The starting design was an antibody Fv, a heavy-chain variable domain (VH) paired with a light-chain variable domain (VL). Its target was the molybdopterin synthase sulfur carrier subunit from Chloroflexota, a small protein that carries sulfur for molybdenum cofactor synthesis. Every structure and every ranking described here came from computation; nothing was measured at the bench. Residues are numbered sequentially along each chain.

Target: MKITLLFFATLRSLTGLKSLEVELPPGSRVADLKKWVADRYPDVAPALVETVLISVNREYAEDGDPIPDGAEIALFPPVSGG

Starting design: VH: QVQLQESGPGLVKPSETLSLTCTVSGGSISRRSYNLGWIRQPPGKGLEWIGSIIYGIGTYYNPSLKSRVTISVDTSKNQFSLKMNSMTAADTAVYYCARGKVRVTPYDRPTFPSNPAYWGQGTLVTVSS VL: QSALTQPPSVSGAPGQRVAISCTGSSANNIGGNKVHWYQQLPRTAPKLLIYGNDKRPSGVPDRFSGSQSGTSASLVITGLQPEDEADYFCQSNEGNSFFMVFGTGTKVTVL

In the starting model, VH did nearly all the work. CDR-H3 lay along a greasy strip of the target: VH V104 packed against the target's S55, R58, E59, Y60 and F76 and paired backbone to backbone with R58, while VH P106 sat on L6, F8 and R58. VH F112 covered the target's Y60, F76 and V79. Around this strip ran charged contacts. VH R31 formed a salt bridge with the target's D65, VH R32 with E62, VH K101 with E59, and VH D108 with R12. From CDR-H2, VH I57 rested on the target's L53 and Y60. VL contributed only F98, against the target's V79.

The first variant carried two CDR-H3 mutations, VH T105N and P110I. It was expected to be a stronger binder than the starting design, and became the parent. Neither original side chain had a steady contact; N105 came only loosely near the target's R58, and I110 still touched nothing steadily. The pose shifted, however, and VH R31 exchanged its salt bridge with D65 for one with E62. The benefit may have come from this resettling, but the contacts do not show which mutation caused it.

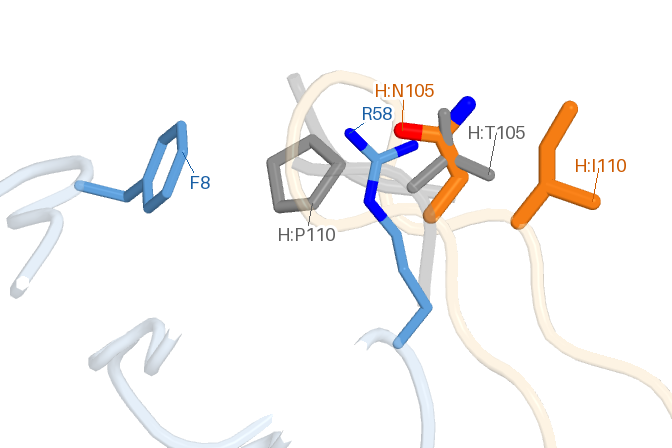
VH T105N and P110I beside the target's F8 and R58, with the old side chains in gray, the new ones in orange and the target's residues in blue. Here and below, any dashes link polar atoms that lie close in one sampled model; the text follows the consensus of the predictions, so the two can differ.

The next variant combined VH R32S in CDR-H1 with VH V104M in CDR-H3. It was expected to be a much weaker binder, so the parent stood. In the parent, R32 packed on the target's L53, and V104 packed on Y60 and F76 while its backbone paired with that of R58. The variant's model was too uncertain for its new contacts to be read. Methionine is longer and more flexible than valine, which may suit this snug spot poorly, though the loss of R32 could equally be to blame.

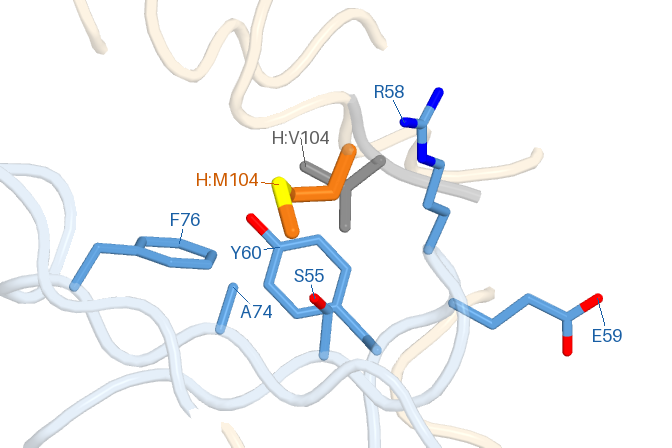
VH V104M with the target's S55, R58, E59, Y60, A74 and F76.

VH R103L and Y107R, both in CDR-H3, came next. This variant, too, was expected to be a much weaker binder, and the parent was kept. R103 had hovered near the target's N57, R58 and E59 without a firm contact, while Y107 had laid its ring against F8. The new placement could not be trusted in detail. One plausible cause is that R107 brought a positive charge close to the target's own R58.

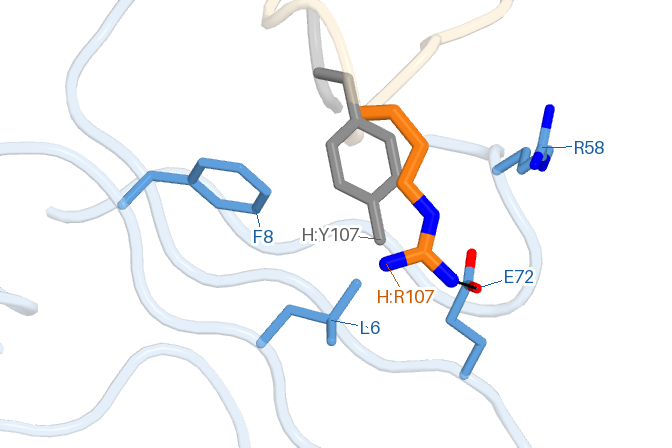
VH Y107R with the target's L6, F8, R58 and E72.

Another variant held four VH mutations: G56R and I57W in CDR-H2, V102I and R103T in CDR-H3. The prediction was again of a much weaker binder, and none was carried forward. In the parent, G56 and I57 lay lightly against the target's G81, Y60 and G82, while V102 packed on Y60 and paired with its backbone. No dependable pose emerged. Replacing glycine with arginine adds a great deal of bulk close to the target, a possible reason, but four simultaneous changes cannot be separated.

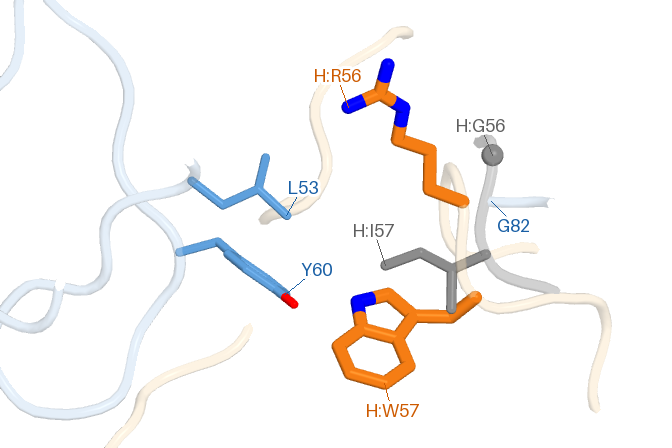
VH I57W and G56R with the target's L53, Y60 and G82, the variant laid onto the earlier design's pose.

VH I57V and Y107T were then tested together. The pair was expected to be a much weaker binder than the parent, which remained in place. I57 had only a light hold on the target's Y60 and G82, whereas Y107 packed on F8. Threonine has no aromatic ring to offer F8, which may account for part of the loss; the variant's own contacts were too uncertain to confirm it.

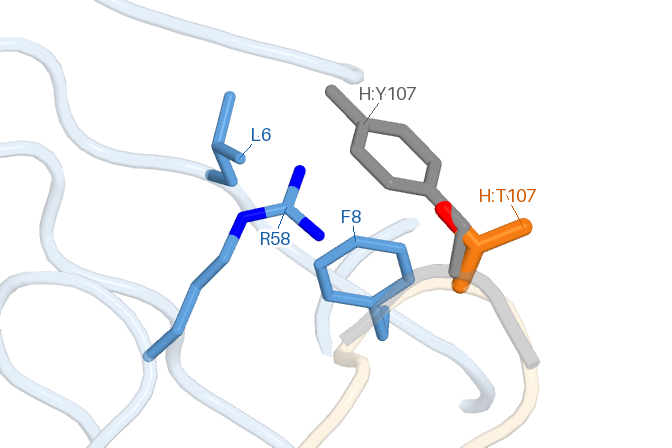
VH Y107T with the target's L6, F8 and R58.

VH S33A in CDR-H1 was paired with VH Y107F in CDR-H3. Much weaker binding was predicted, and the parent stayed. Here the pose was readable. S33 had hydrogen-bonded to the target's E62 and packed on E62 and Y60; A33 kept only Y60, although VH Y34 picked up a hydrogen bond to E62. F107 touched L6, F8 and R58, more residues than Y107 had. The contacts therefore do not explain so large a drop. Both mutations removed a hydroxyl group, and that lost polarity may have mattered.

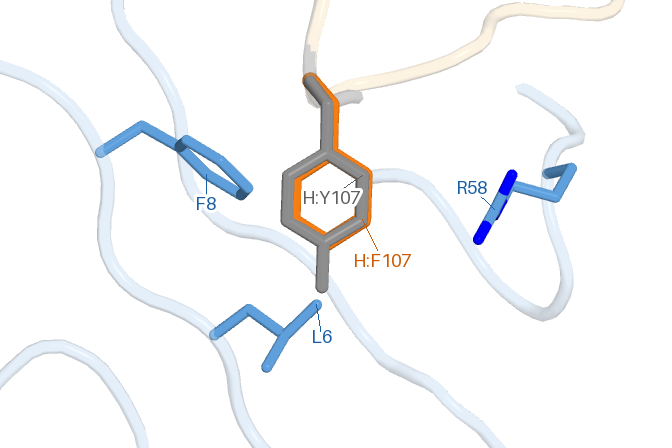
VH Y107F with the target's L6, F8 and R58.

Four CDR-H3 mutations followed in one variant: VH V102I, P106L, Y107V and N115T. It was expected to be a much weaker binder, leaving the parent unchanged. P106 had been packed among the target's F8, R58, A74 and F76, with Y107 on F8 and V102 on Y60; N115 was only loosely near E59. The replacement contacts could not be resolved. Valine at 107 again took away the ring that faced F8, a likely but unisolated contributor.

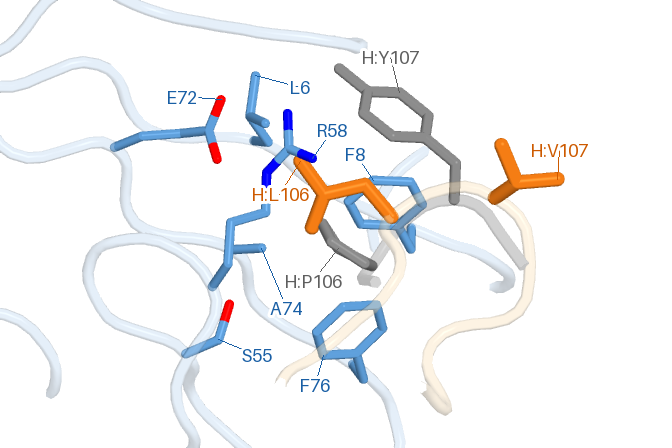
VH P106L and Y107V with the target's L6, F8, S55, R58, E72, A74 and F76.

VH G58N in CDR-H2 and VH R109E in CDR-H3 formed the next pair. This variant was also expected to be a much weaker binder, and the parent was retained. Position 58 made no steady contact before or after. R109 had packed on the target's F76 and hydrogen-bonded through its side chain to the backbone of P77; E109 packed on V79 instead. Meanwhile VH R31 returned to D65, and VH S33 lost its contacts with Y60 and E62. The lost hydrogen bonds may have contributed, but the result belongs to the pair.

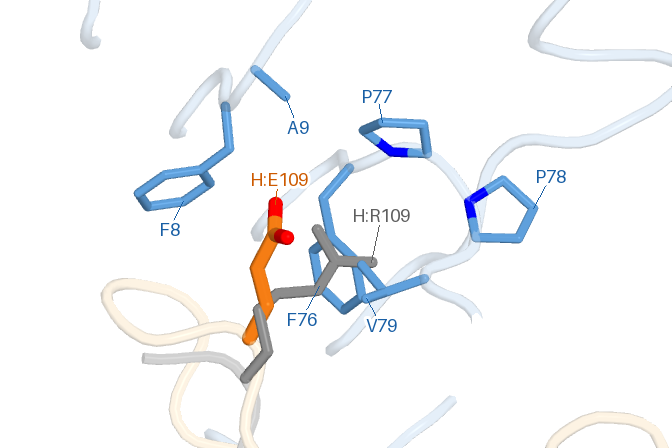
VH R109E with the target's F8, A9, F76, P77, P78 and V79.

VH V104M returned, this time alongside VH R109K. The variant was expected to be a much weaker binder, so the parent held. V104 still packed on the target's Y60 and F76 and paired with the backbone of R58, and R109 still contacted F76 and P77. Since lysine keeps arginine's positive charge, a change of charge cannot be the cause. The poor fit of a longer side chain at 104 remains a reasonable suspicion, though the model was too unsure to show it.

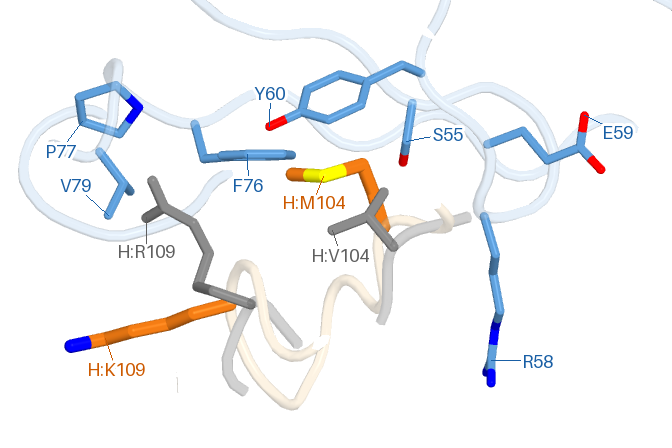
VH V104M and R109K with the target's S55, R58, E59, Y60, F76, P77 and V79.

The following variant brought together VH I57L and Y107H. It was expected to be a weaker binder, by a plain rather than a large margin, and the parent stayed. L57 kept its light touch on the target's Y60 but lost G82, while H107 still packed on F8. Histidine is aromatic, like tyrosine, which may be why the penalty was smaller here.

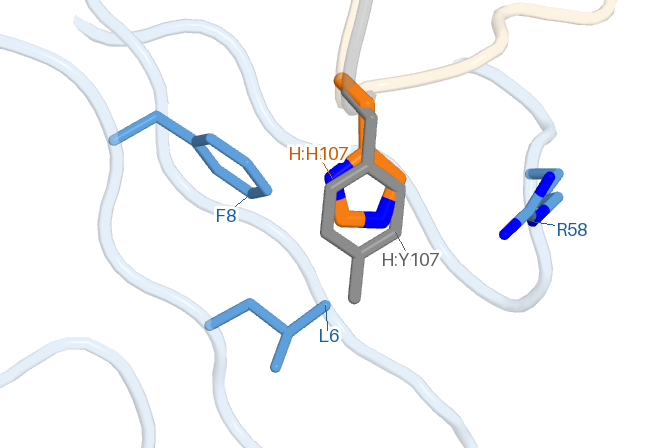
VH Y107H with the target's L6, F8 and R58.

A further variant carried VH I57V, N105D, I110P and A117D. A much weaker binder was expected, and the parent was unchanged. I57 had lightly touched the target's Y60 and G82, N105 had been near R58, and positions 110 and 117 had no steady contact. I110P restored the starting residue. An aspartate near R58 should, if anything, attract it, so charge at 105 does not explain the result, and the uncertain model offers no clearer answer.

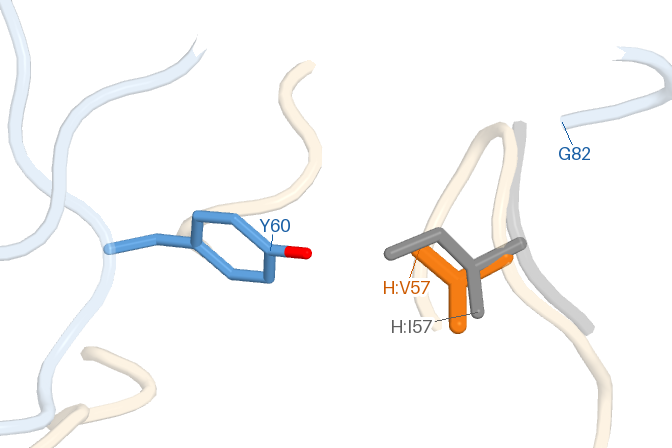
VH I57V with the target's Y60 and G82, the variant laid onto the earlier design's pose.

Attention now passes to CDR-L3, with VL F98H and F99A. This variant was expected to be a stronger binder and became the new parent, carrying both mutations forward. Neither position had a steady target contact before or after. Elsewhere, VH R32 gained packing on the target's Y60, and VH R103 on R58. Losing two large greasy rings that gripped nothing may have cost little, but the contacts do not explain the gain itself.

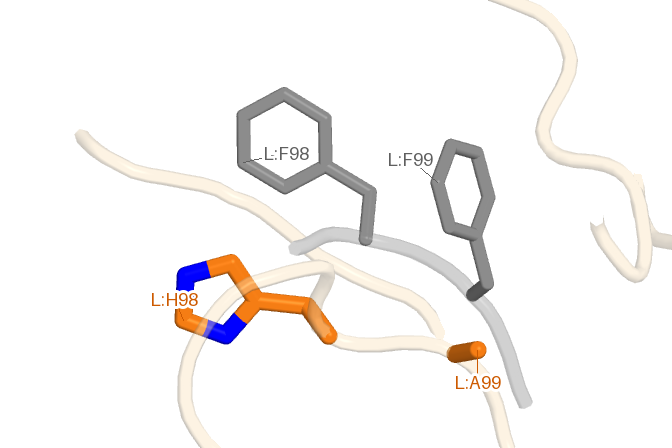
VL F98H and F99A, with no target residue close enough to be drawn.

VH I57V was next combined with VH P106T. The result was expected to be a much weaker binder, and the parent remained. I57 lay lightly on the target's Y60; P106 packed on F8, R58, A74 and F76. The variant gave no trustworthy pose. Threonine places a polar hydroxyl in a largely greasy pocket, a plausible handicap, though I57V was present too.

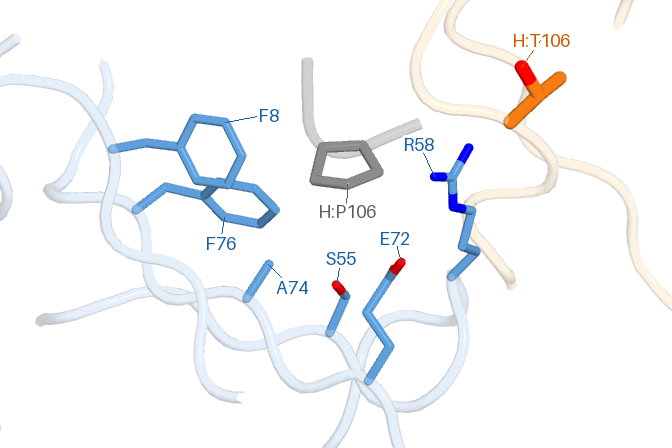
VH P106T with the target's F8, S55, R58, E72, A74 and F76, the variant laid onto the earlier design's pose.

Four VH mutations came together in the next variant: R32P, S33I, P106R and Y107L. It was expected to be a much weaker binder, and the parent was kept. R32 had packed on the target's L53 and Y60, S33 had hydrogen-bonded to E62, P106 had filled the greasy strip and Y107 had covered F8. With no reliable pose, the new contacts are unknown. P106R would put a positive charge near the target's R58, one likely problem among several.

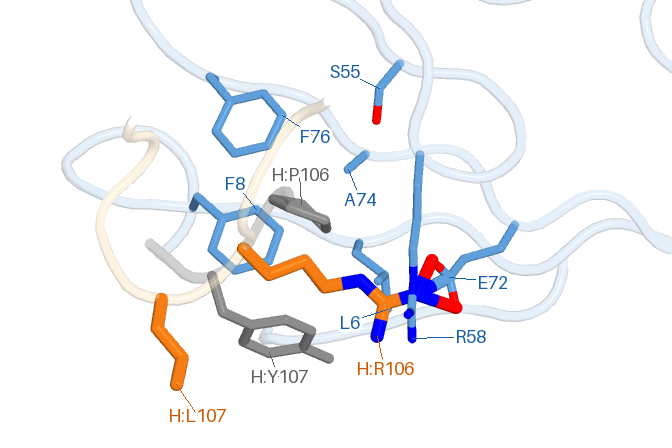
VH P106R and Y107L with the target's L6, F8, S55, R58, E72, A74 and F76.

VH R109E reappeared with VH F112I, VH P113S and VL N96G. This variant was expected to be a stronger binder and became the parent with all four mutations. E109 gave up R109's contacts with the target's F76 and P77, brushing only F8. I112, however, packed on Y60 and V79, where F112 had held nothing steadily, and G96 came near V79. The pose shifted: the VH R32 side chain hydrogen-bonded to the backbone of A61, while VH R31 lost its salt bridge with E62. A compact greasy residue at 112 may have helped, but the four were not separated. R109E is evidently tolerated in this setting, despite its part in an earlier weak pair.

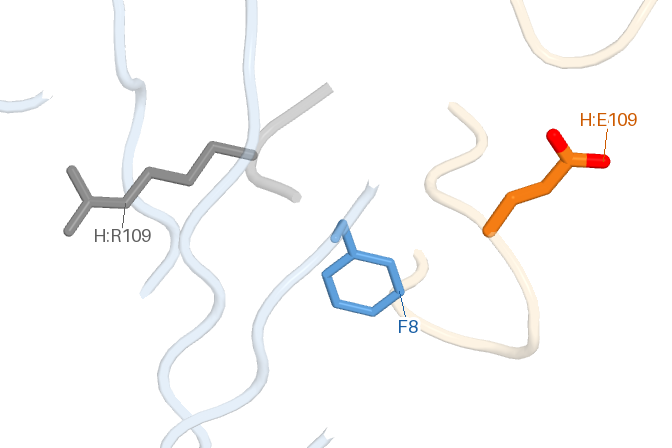
VH R109E with the target's F8, the old binder laid onto the new pose.

VH I57F and I110V were then introduced together. The variant was expected to be a much weaker binder, and the parent stood. F57 packed on the target's L53 as well as Y60, so contact was gained there. V110 kept F8 and F76 but lost V79, consistent with valine being smaller than isoleucine. That modest loss hardly accounts for the size of the drop.

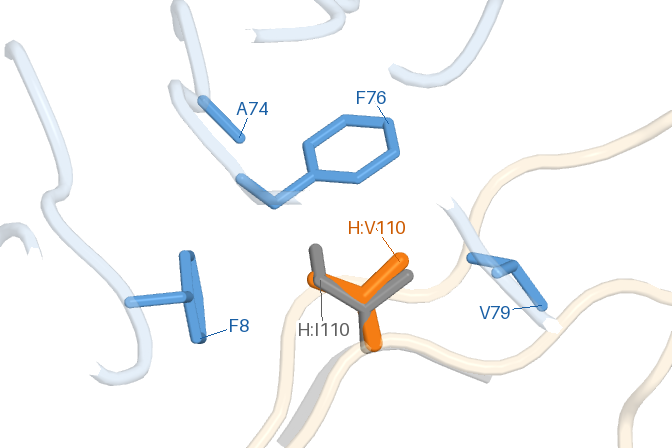
VH I110V with the target's F8, A74, F76 and V79.

The overall best was therefore the variant that joined VH R109E, F112I and P113S with VL N96G, on top of VH T105N and P110I and VL F98H and F99A. It was expected to be a much stronger binder than the starting design.

Final design: VH: QVQLQESGPGLVKPSETLSLTCTVSGGSISRRSYNLGWIRQPPGKGLEWIGSIIYGIGTYYNPSLKSRVTISVDTSKNQFSLKMNSMTAADTAVYYCARGKVRVNPYDEITISSNPAYWGQGTLVTVSS VL: QSALTQPPSVSGAPGQRVAISCTGSSANNIGGNKVHWYQQLPRTAPKLLIYGNDKRPSGVPDRFSGSQSGTSASLVITGLQPEDEADYFCQSNEGGSHAMVFGTGTKVTVL

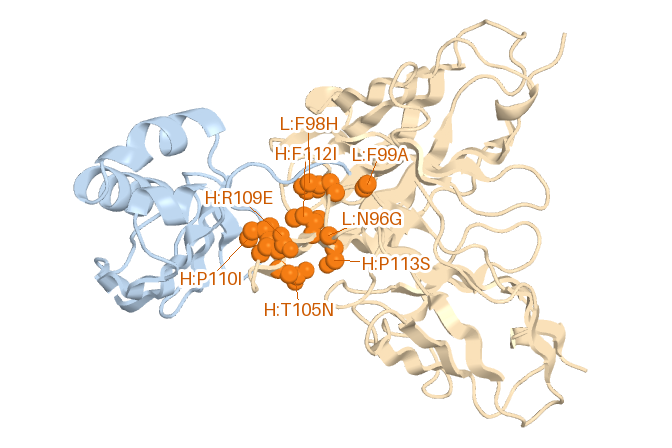
The whole final complex, with the target in pale blue, the binder in pale orange and the side chains that differ from the start as orange spheres.

For this target, the predictions favored a binder whose CDR-H3 fills the greasy strip formed by L6, F8, Y60, F76 and V79. VH V104, P106, I110 and I112 did this in the final model with compact, nonpolar side chains. Methionine at 104, and leucine, threonine or arginine at 106, appeared only in much weaker variants, always with other mutations. VH Y107 packed on and hydrogen-bonded to the target's R58; all six replacements tried there accompanied weaker predictions, with histidine in the mildest case. An aromatic ring with a polar group looks the safest choice.

At the edge, the target's acidic E59 and E62 and the exposed backbone at A61 suited basic side chains, such as VH K101 and R32. Added positive charge near the target's R58 is best avoided, although VH R103, already close by, was never improved upon by leucine or threonine. VH I57 on the target's Y60 also looks worth keeping: valine, leucine, phenylalanine and tryptophan all featured in weaker variants, though never alone. Finally, VL H98 hydrogen-bonded to the target's Y60 and paired by backbone with S80 in the final model, which suggests that a small polar aromatic residue suits that corner.